Q: The target is the Fe(2+)-trafficking protein YggX from Vibrio.

Target sequence: MKTILCAKYGKELEALPKPPIKGELGEKVYQKLSAKGWRLWQMCQTIIINDQGLNLMEDGAIAHVMESLSEFLESNEIEKELLNKLVKQDVELPDDLLAIAKERGLLDESDDKKLEPEDMFYEA

Starting minibinder: SELRRATREAKEELEAKFKEYKKTMSDDEIRKRLKELIKRRLKEILEAANKSPKGKRPKKAAEKALERLDFVASLPPDPMYGQFSNFFQSLLN

Here is the predicted structure of the unmutated complex.
């Protein structure tokens, strides 16, 4: 199984089997992102479309999304704002993304309400 | 009108098939099946638009949708469905 150093996760992860879109930008994705990195982009892409109400049948909308992908590829970090939007929209984060977000302090104060103190008790 | 009927039927089939496919198929299979369905229905709308005196705008819209189908089909299935469901609805409005 082929791996690459994923630009977003910063570690060796399973590579994409082929470029996921045609053209020069698709080749950049193939060279820079793991399969997990691509799935992260797909989540970001969905947020962009929904938040901006993009109609991809209108002129310029696809170019705008592709510009956003190019910007996504230029950043070597998973942005805190993206994670916050995913949580706000009740999107289930993959376990490994959630773990990295907690490790790197990318989640907001909402974590303090999810602390479960114990799972052990003998008191009746 | 034939154009309006073809468009309504396309939207209705898209919705019904998306619900069906989500129950049993992977994202890749859903995208493949939706792409085939959407292409066929867009061609039917083009044919109806060519016969309609009010068909010039729907014809150009359907041609653009066909040109963009490959890109939109690269999306996750839910936004892919949403883009084309909204497109067909816009032709009905």
């Amino acid at each position: 199984m082929k791996t690459i150093l994923c630009a977003k996760y910063g570690k060796e992860l399973e590579a994409l089997p082929k470029p996921p879109i045609k053209g020069e930008l698709g080749e950049k994705v193939y060279q820079k992102l793991s399969a997990k990195g691509w799935r992260l982009w797909q989540m970001c892409q969905t947020i962009i479309i929904n938040d901006q109400g993009l109609n991809l049948m209108e002129d310029g909308a696809i170019a705008h999304v592709m510009e956003s992908l190019s910007e996504f590829l230029e950043s070597n970090e998973i942005e805190k704002e993206l994670l916050n939007k995913l949580v706000k929209q009740d999107v289930e984060l993959p376990d490994d993304l959630l773990a990295i977000a907690k490790e790197r302090g990318l989640l907001d104060e909402s974590d303090d309400k999810k602390l479960e103190p114990e799972d052990m008790f003998y008191e009746a | 009108s034939e154009l309006r009927r073809a468009t309504r039927e396309a939207k209705e089939e898209l919705e019904a098939k998306f619900k069906e496919y989500k129950k049993t198929m992977s994202d890749d299979e859903i995208r493949k099946r939706l792409k085939e369905l959407i292409k066929r229905r867009l061609k039917e709308i083009l044919e109806a638009a060519n016969k309609s005196p009010k068909g010039k705008r729907p014809k150009k819209a359907a041609e653009k949708a066909l040109e963009r189908l490959d890109f939109v089909a690269s999306l996750p299935p839910d936004p892919m469905y949403g883009q084309f469901s909204n497109f067909f609805q816009s032709l009905l409005n």

A: All structures and binding effects here are computed predictions, not measurements.

Q: What does the mutation F71L do to the binder?

A: Predicted binding is greatly reduced. Phe71, in the binder's third helix, lies against the target's Leu56, Ile62, Val65 and Met66. Leucine reaches only Ile62 and Met66, which suggests that this hydrophobic patch needs a broad ring to cover it. The starting design stays.

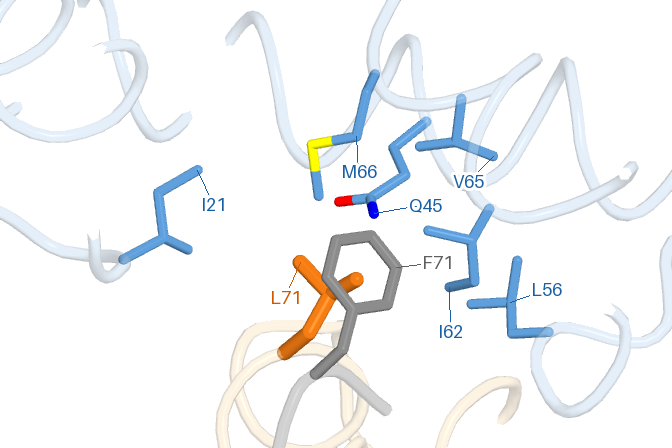
F71L near the target's Leu56, Ile62, Val65 and Met66, with the old side chain gray, the new one orange and target residues blue. Here and below, any dashes link polar atoms that lie close in one sampled model; the discussion ignores those that don't recur across predictions.

Q: What about K64I with F71Q?

A: This mutant ranks far lower. In the third helix, Ile64 loses lysine's salt bridge to the target's Asp59 and only grazes Met57. Gln71 keeps just Ile62 from the hydrophobic patch. A polar amide is probably a poor substitute for the ring, though either mutation could contribute.

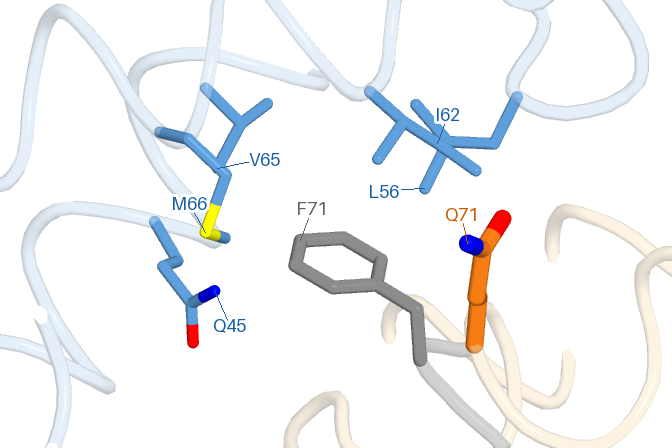
F71Q with the target's Leu56, Ile62, Val65 and Met66.

Q: And K64R alone?

A: Predicted binding is essentially unchanged, so Lys64 stays. Arginine keeps the positive charge but only brushes the target's Met57 and Asp59. The salt bridge goes at no evident cost, so it appears dispensable.

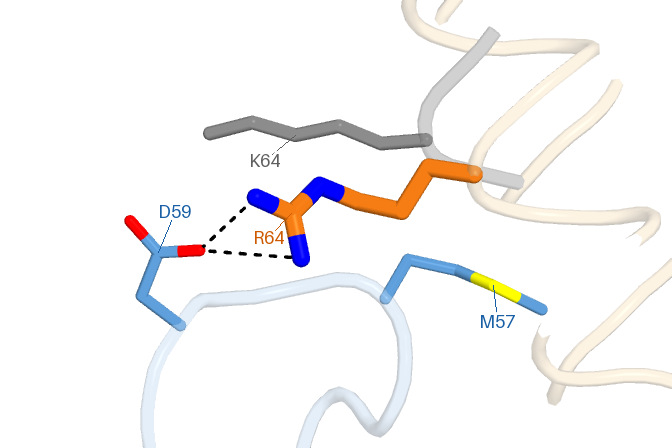
K64R beside the target's Met57 and Asp59.

Q: How does F71I with P76H fare?

A: It is far inferior by the score. Ile71 meets only the target's Ile62, again leaving much of the patch uncovered. In the loop after the third helix, Pro76 rested on the target's Gln42, whereas histidine just skims Thr46. Their separate costs are unknown.

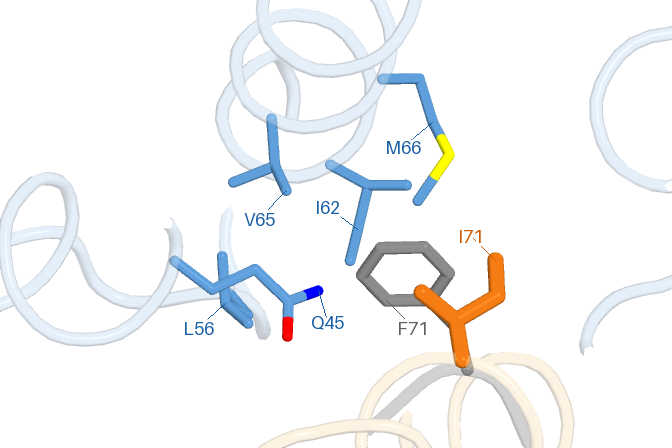
F71I among the target's Leu56, Ile62, Val65 and Met66.

Q: What happens with R68G?

A: It ranks about level, and Arg68 is retained. From the third helix, this arginine hydrogen-bonds to the target's backbone at Leu56, Met57 and Glu58, leans on Met57 and Ile62, and forms a salt bridge with Asp59. Glycine keeps only a faint touch on Ile62. The binder's Ala65 also loses Met57, and Phe71 trades Leu56 for Ile21. The contacts don't explain why so much can go without a penalty.

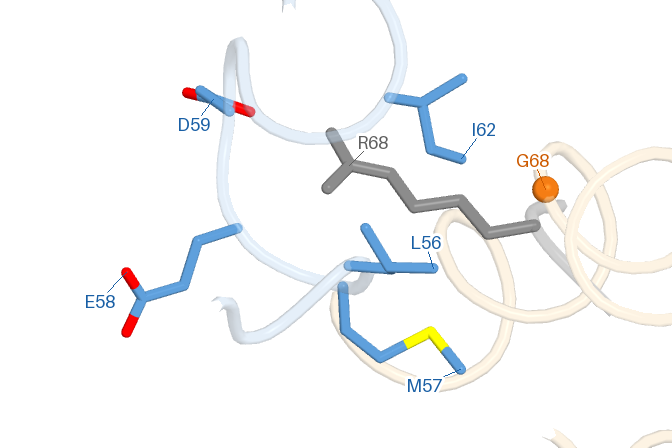
R68G facing the target's Leu56 to Asp59 and Ile62.

Q: What does A65S do?

A: Predicted binding is improved, making this the best design so far. Ala65, in the third helix, sat against the target's Met57. The slightly more polar serine touches it only lightly, and the binder's Phe71 loses Leu56. These contacts offer no clear reason for the gain.

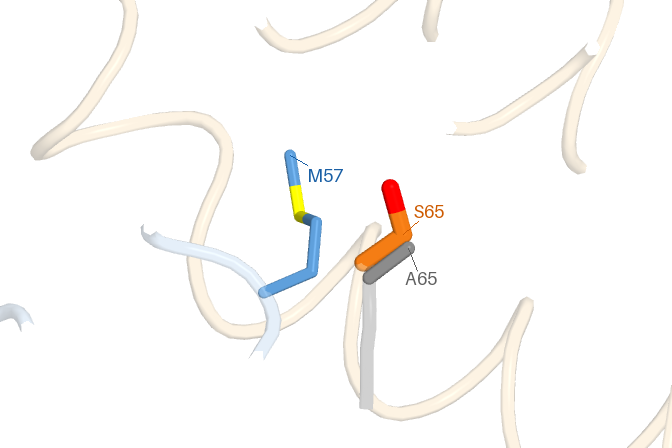
A65S next to the target's Met57.

Q: With Ser65 in place, what about S74L and P76S?

A: The pair is predicted to impair binding. At the end of the third helix, Leu74 keeps serine's backbone hydrogen bond to the target's Gln42 and adds contact with Ile21. Ser76, however, only grazes Gln42 and Thr46, and the binder's Asp70 loses its salt bridge to the target's Lys22. The looser loop contact may outweigh the new packing.

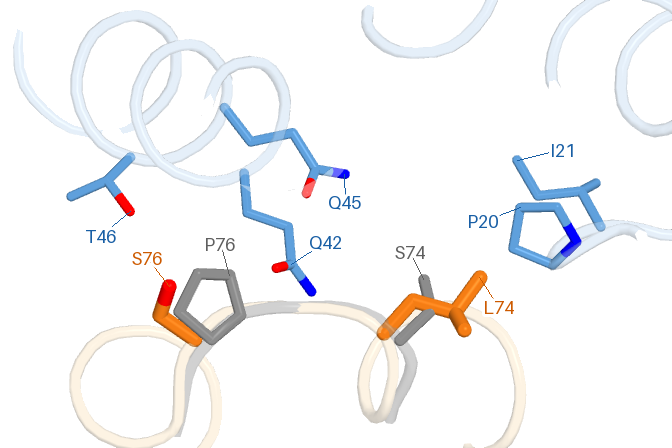
S74L and P76S near the target's Ile21, Gln42 and Thr46.

Q: And R31L?

A: It ranks lower. Arg31, in the binder's second helix, has only a marginal contact with the target's Gln42, and leucine has no lasting one. So small a loss hardly explains the result, though removing a charge might affect the binder itself.

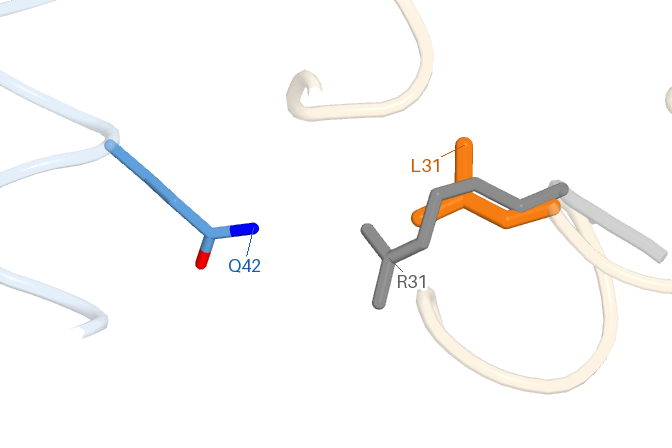
R31L with the target's Gln42.

Q: How about R68I with F84W?

A: Predicted binding is reduced. Ile68 still meets the target's Met57 and Ile62 but cannot make arginine's hydrogen bond to Leu56 or salt bridge to Asp59. The binder's Lys64 picks up a hydrogen bond to the Met57 backbone. In the fourth helix, Trp84 lies on Met57 as phenylalanine did. Since glycine was tolerated at 68, the lost polar contacts seem an incomplete explanation; isoleucine's branching or tryptophan's bulk may matter.

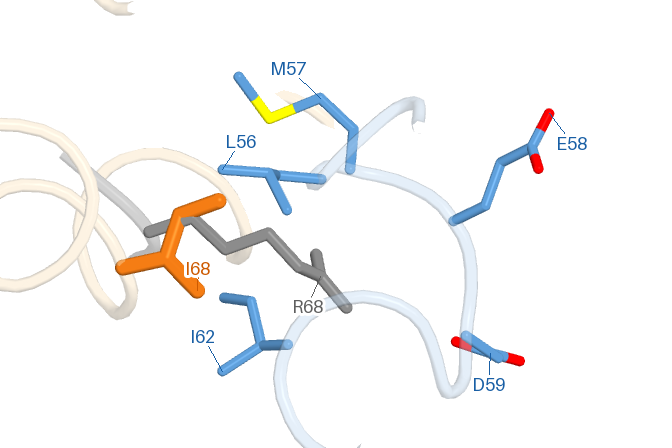
R68I facing the target's Leu56, Met57, Asp59 and Ile62.

Q: What comes of V72I with S74T?

A: This mutant is superior by the score and becomes the best design so far. Each mutation adds a methyl group in the third helix. Ile72 keeps valine's contact with the target's Leu56 and extends to Met57, while Thr74 retains the backbone hydrogen bond to Gln42 and reaches Ile21. The extra nonpolar packing plausibly helps, but the credit can't be divided.

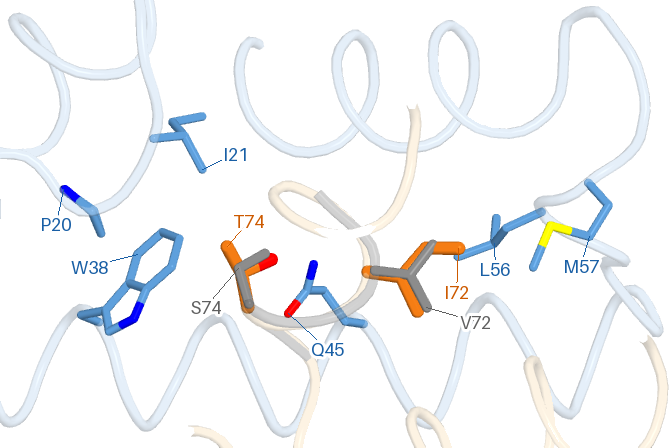
V72I and S74T with the target's Ile21, Leu56 and Met57.

Q: Building on that, what do F84W and F87V do?

A: Together they rank lower. Both phenylalanines, in the fourth helix, lay against the target's Met57. Val87 still does, but Trp84 has no consistent target contact. The binder's Met80 gains Thr46 and Ile49, and Phe71 regains Leu56. Meanwhile its Ser65 loses a contact with Met57, Leu75 loses Ile49, and Arg68 loses its hydrogen bond to Leu56. Resizing these side chains appears to shift the wider fit.

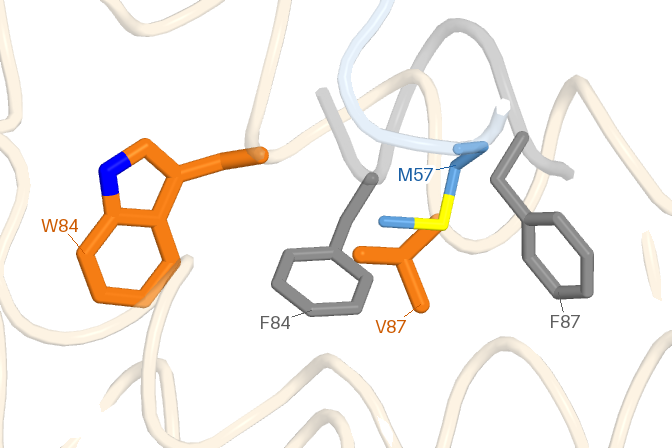
F84W and F87V around the target's Met57, with the old binder overlaid on the new pose.

Q: And R68H with F87Y?

A: They are predicted to impair binding. His68 retains only the target's Ile62, giving up arginine's backbone hydrogen bonds, salt bridge and Met57 contact. Tyr87 stays on Met57. The binder's Ile72 gains Ile62, but Ser65 loses Met57 and Leu75 loses Leu56. Given the glycine result, an awkward histidine ring or tyrosine's added hydroxyl may matter more than the missing bonds.

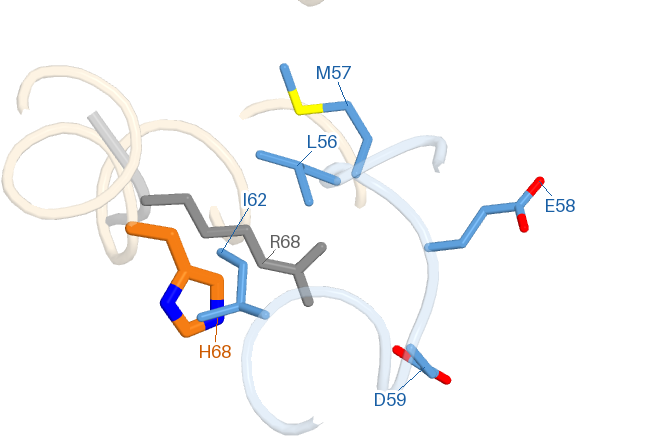
R68H opposite the target's Leu56 to Asp59 and Ile62.

Q: What about K32E with Q83M?

A: The mutant is inferior by the score. The binder's position 32, in the second helix, has no stable target contact with either charge. Gln83, in the fourth helix, hydrogen-bonds to the target's backbone at Leu54 and Leu56. Methionine touches Ile49 and Leu56 but cannot replace those bonds, and Arg68 loses its own to Leu56. New contacts from the binder's Phe71 to Ile21 and Leu56, and from Thr74 to Trp38, apparently don't compensate. The charge reversal could also contribute.

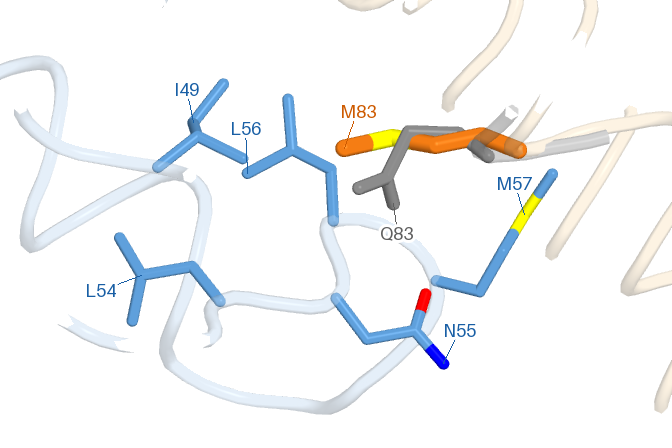
Q83M by the target's Ile49, Leu54 and Leu56.

Q: How does I72V with Q83T rank?

A: Far lower. Returning to Val72 keeps the target's Leu56 but gives up Met57. Thr83 touches Met57 yet loses glutamine's backbone hydrogen bonds and its packing against Leu56. Threonine is polar but probably too short to reach that backbone, although its effect isn't isolated here.

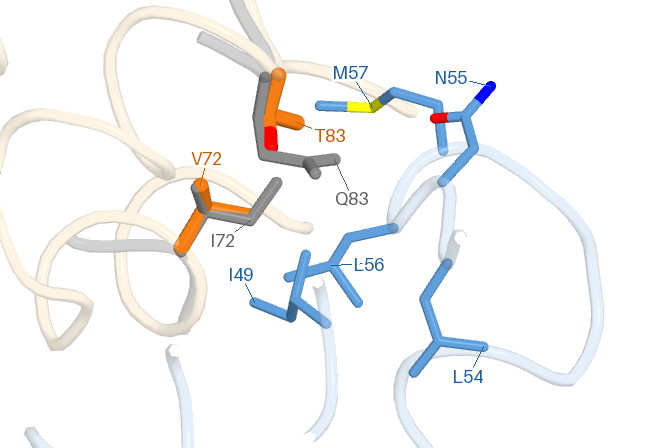
I72V and Q83T near the target's Leu54, Leu56 and Met57.

Q: What does D70N do?

A: Predicted binding is about the same, so Asp70 stays. This third-helix residue forms a salt bridge with the target's Lys22, while neutral asparagine makes no lasting contact. That charge pair seems to add little.

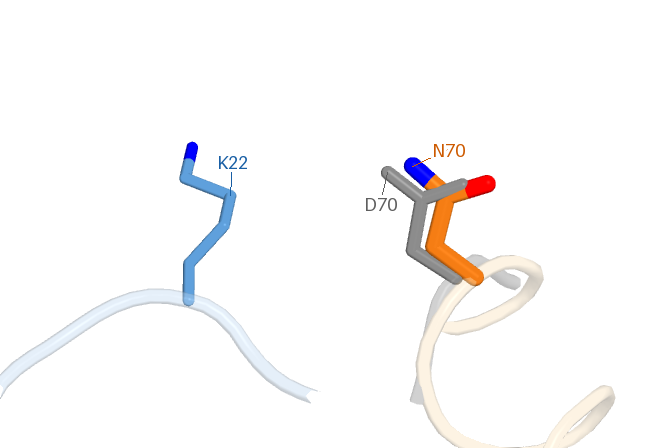
D70N with the target's Lys22.

Q: And F71R with P76R?

A: Predicted binding is reduced. Arg71 meets the target's Ile62 and Met66 but loses Val65, and brings a charge to a hydrophobic patch. Arg76 rests on Gln42 as proline did. Position 71 is the likelier cause, given the earlier substitutions there.

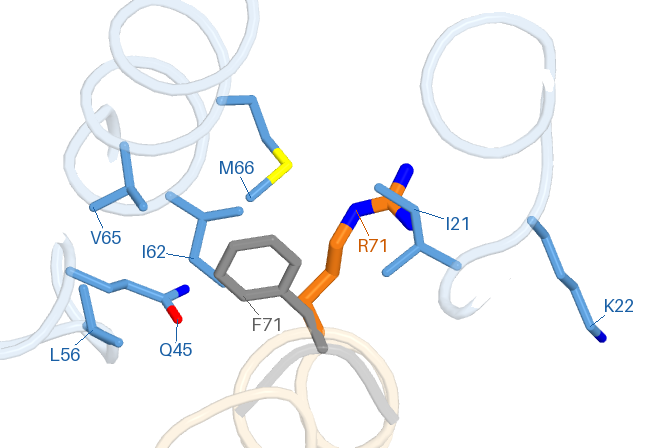
F71R near the target's Ile62, Val65 and Met66.

Q: What about P76K with F84I?

A: The pair is predicted to improve binding and is carried forward as the best design so far. Lys76 lies along the target's Gln42 and also reaches Met43, plausibly using the hydrocarbon part of its long side chain. Ile84 only brushes Met57. The binder's Phe71 regains Leu56, while Ile72 loses Met57. Either the longer reach at 76 or the smaller side chain at 84 could be responsible.

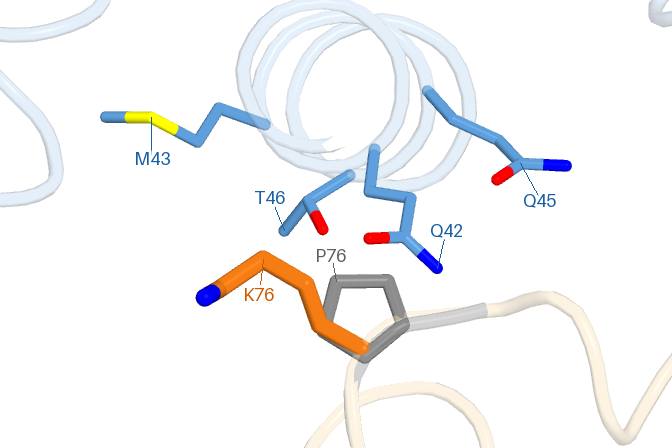
P76K alongside the target's Gln42 and Met43.

Q: From there, how do F71Y and L75I fare?

A: They rank lower. Tyr71 gains a hydrogen bond to the target's Gln45 and keeps Ile62 and Met66, but loses Leu56 and Val65. In the binder's loop, Ile75 keeps leucine's contact with Gln45 but not Ile49. Although Ile72 recovers Met57, the new hydrogen bond seems a poor trade for the lost hydrophobic coverage.

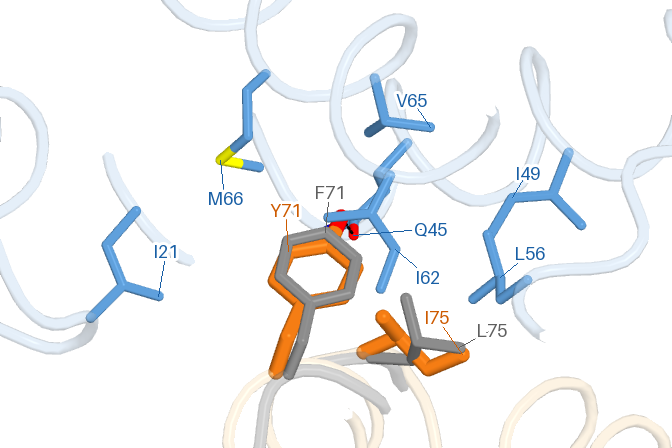
F71Y and L75I with the target's Gln45, Ile49, Leu56 and Val65.

Q: And S65V with R68Q?

A: Predicted binding is effectively unchanged, so neither is kept. Val65 lies on the target's Met57, as serine does in the best design so far. Gln68 retains only Ile62. The binder's Lys64 gains a hydrogen bond to the Met57 backbone, Ile72 gains Met57 and Thr74 gains Trp38, while Phe71 and Ile72 lose Leu56. Arginine's polar network again looks replaceable, perhaps because neighbours compensate.

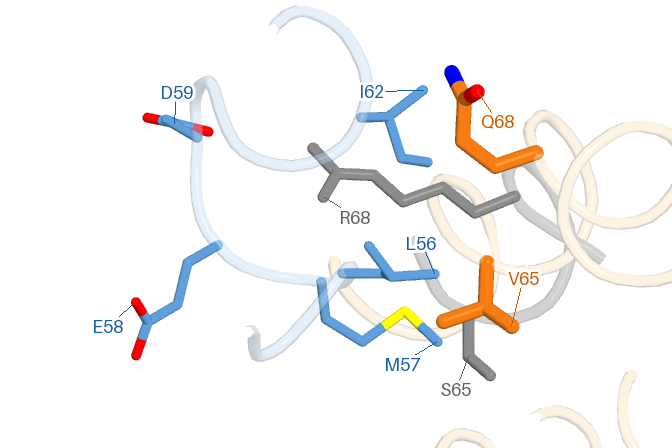
S65V and R68Q facing the target's Leu56 to Asp59 and Ile62.

Q: Which design is best overall?

A: The one carrying A65S, V72I, S74T, P76K and F84I. It ranks far higher than the start, and its interface is predicted with confidence.

Final sequence: SELRRATREAKEELEAKFKEYKKTMSDDEIRKRLKELIKRRLKEILEAANKSPKGKRPKKAAEKSLERLDFIATLKPDPMYGQISNFFQSLLN

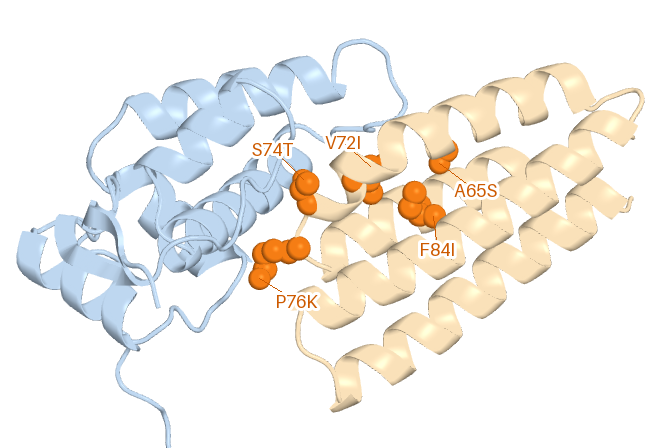
The final complex, with the target pale blue, the binder pale orange and side chains that differ from the start as orange spheres.

Q: What does this target want from a binder?

A: The predictions most clearly favor phenylalanine at binder position 71, covering the target's Leu56, Ile62, Val65 and Met66. Every mutant with an aliphatic, polar, charged or tyrosine replacement ranks lower. They also favor Gln83, whose amide reaches the backbone of the target's Leu54 and Leu56, though that evidence comes from paired mutations.

Around these, the predictions favor nonpolar contact: the binder's Ile72 on Leu56, Thr74 on Ile21, Leu75 on Gln45 and Ile49, Pro79 on Thr46, and Phe87 on Met57. Small Ser65 suits the spot beside the target's Met57, and long Lys76, paired with Ile84, spans Gln42 and Met43.

The salt bridges from binder positions 64, 68 and 70 each appear optional, despite Arg68's many contacts. The predictions argue against replacing the ring at 71, giving up the hydrogen bonds at 83, or putting leucine at 31. More tentatively, they disfavor tryptophan at 84, isoleucine or histidine at 68, and serine or histidine at 76, all seen only alongside other mutations.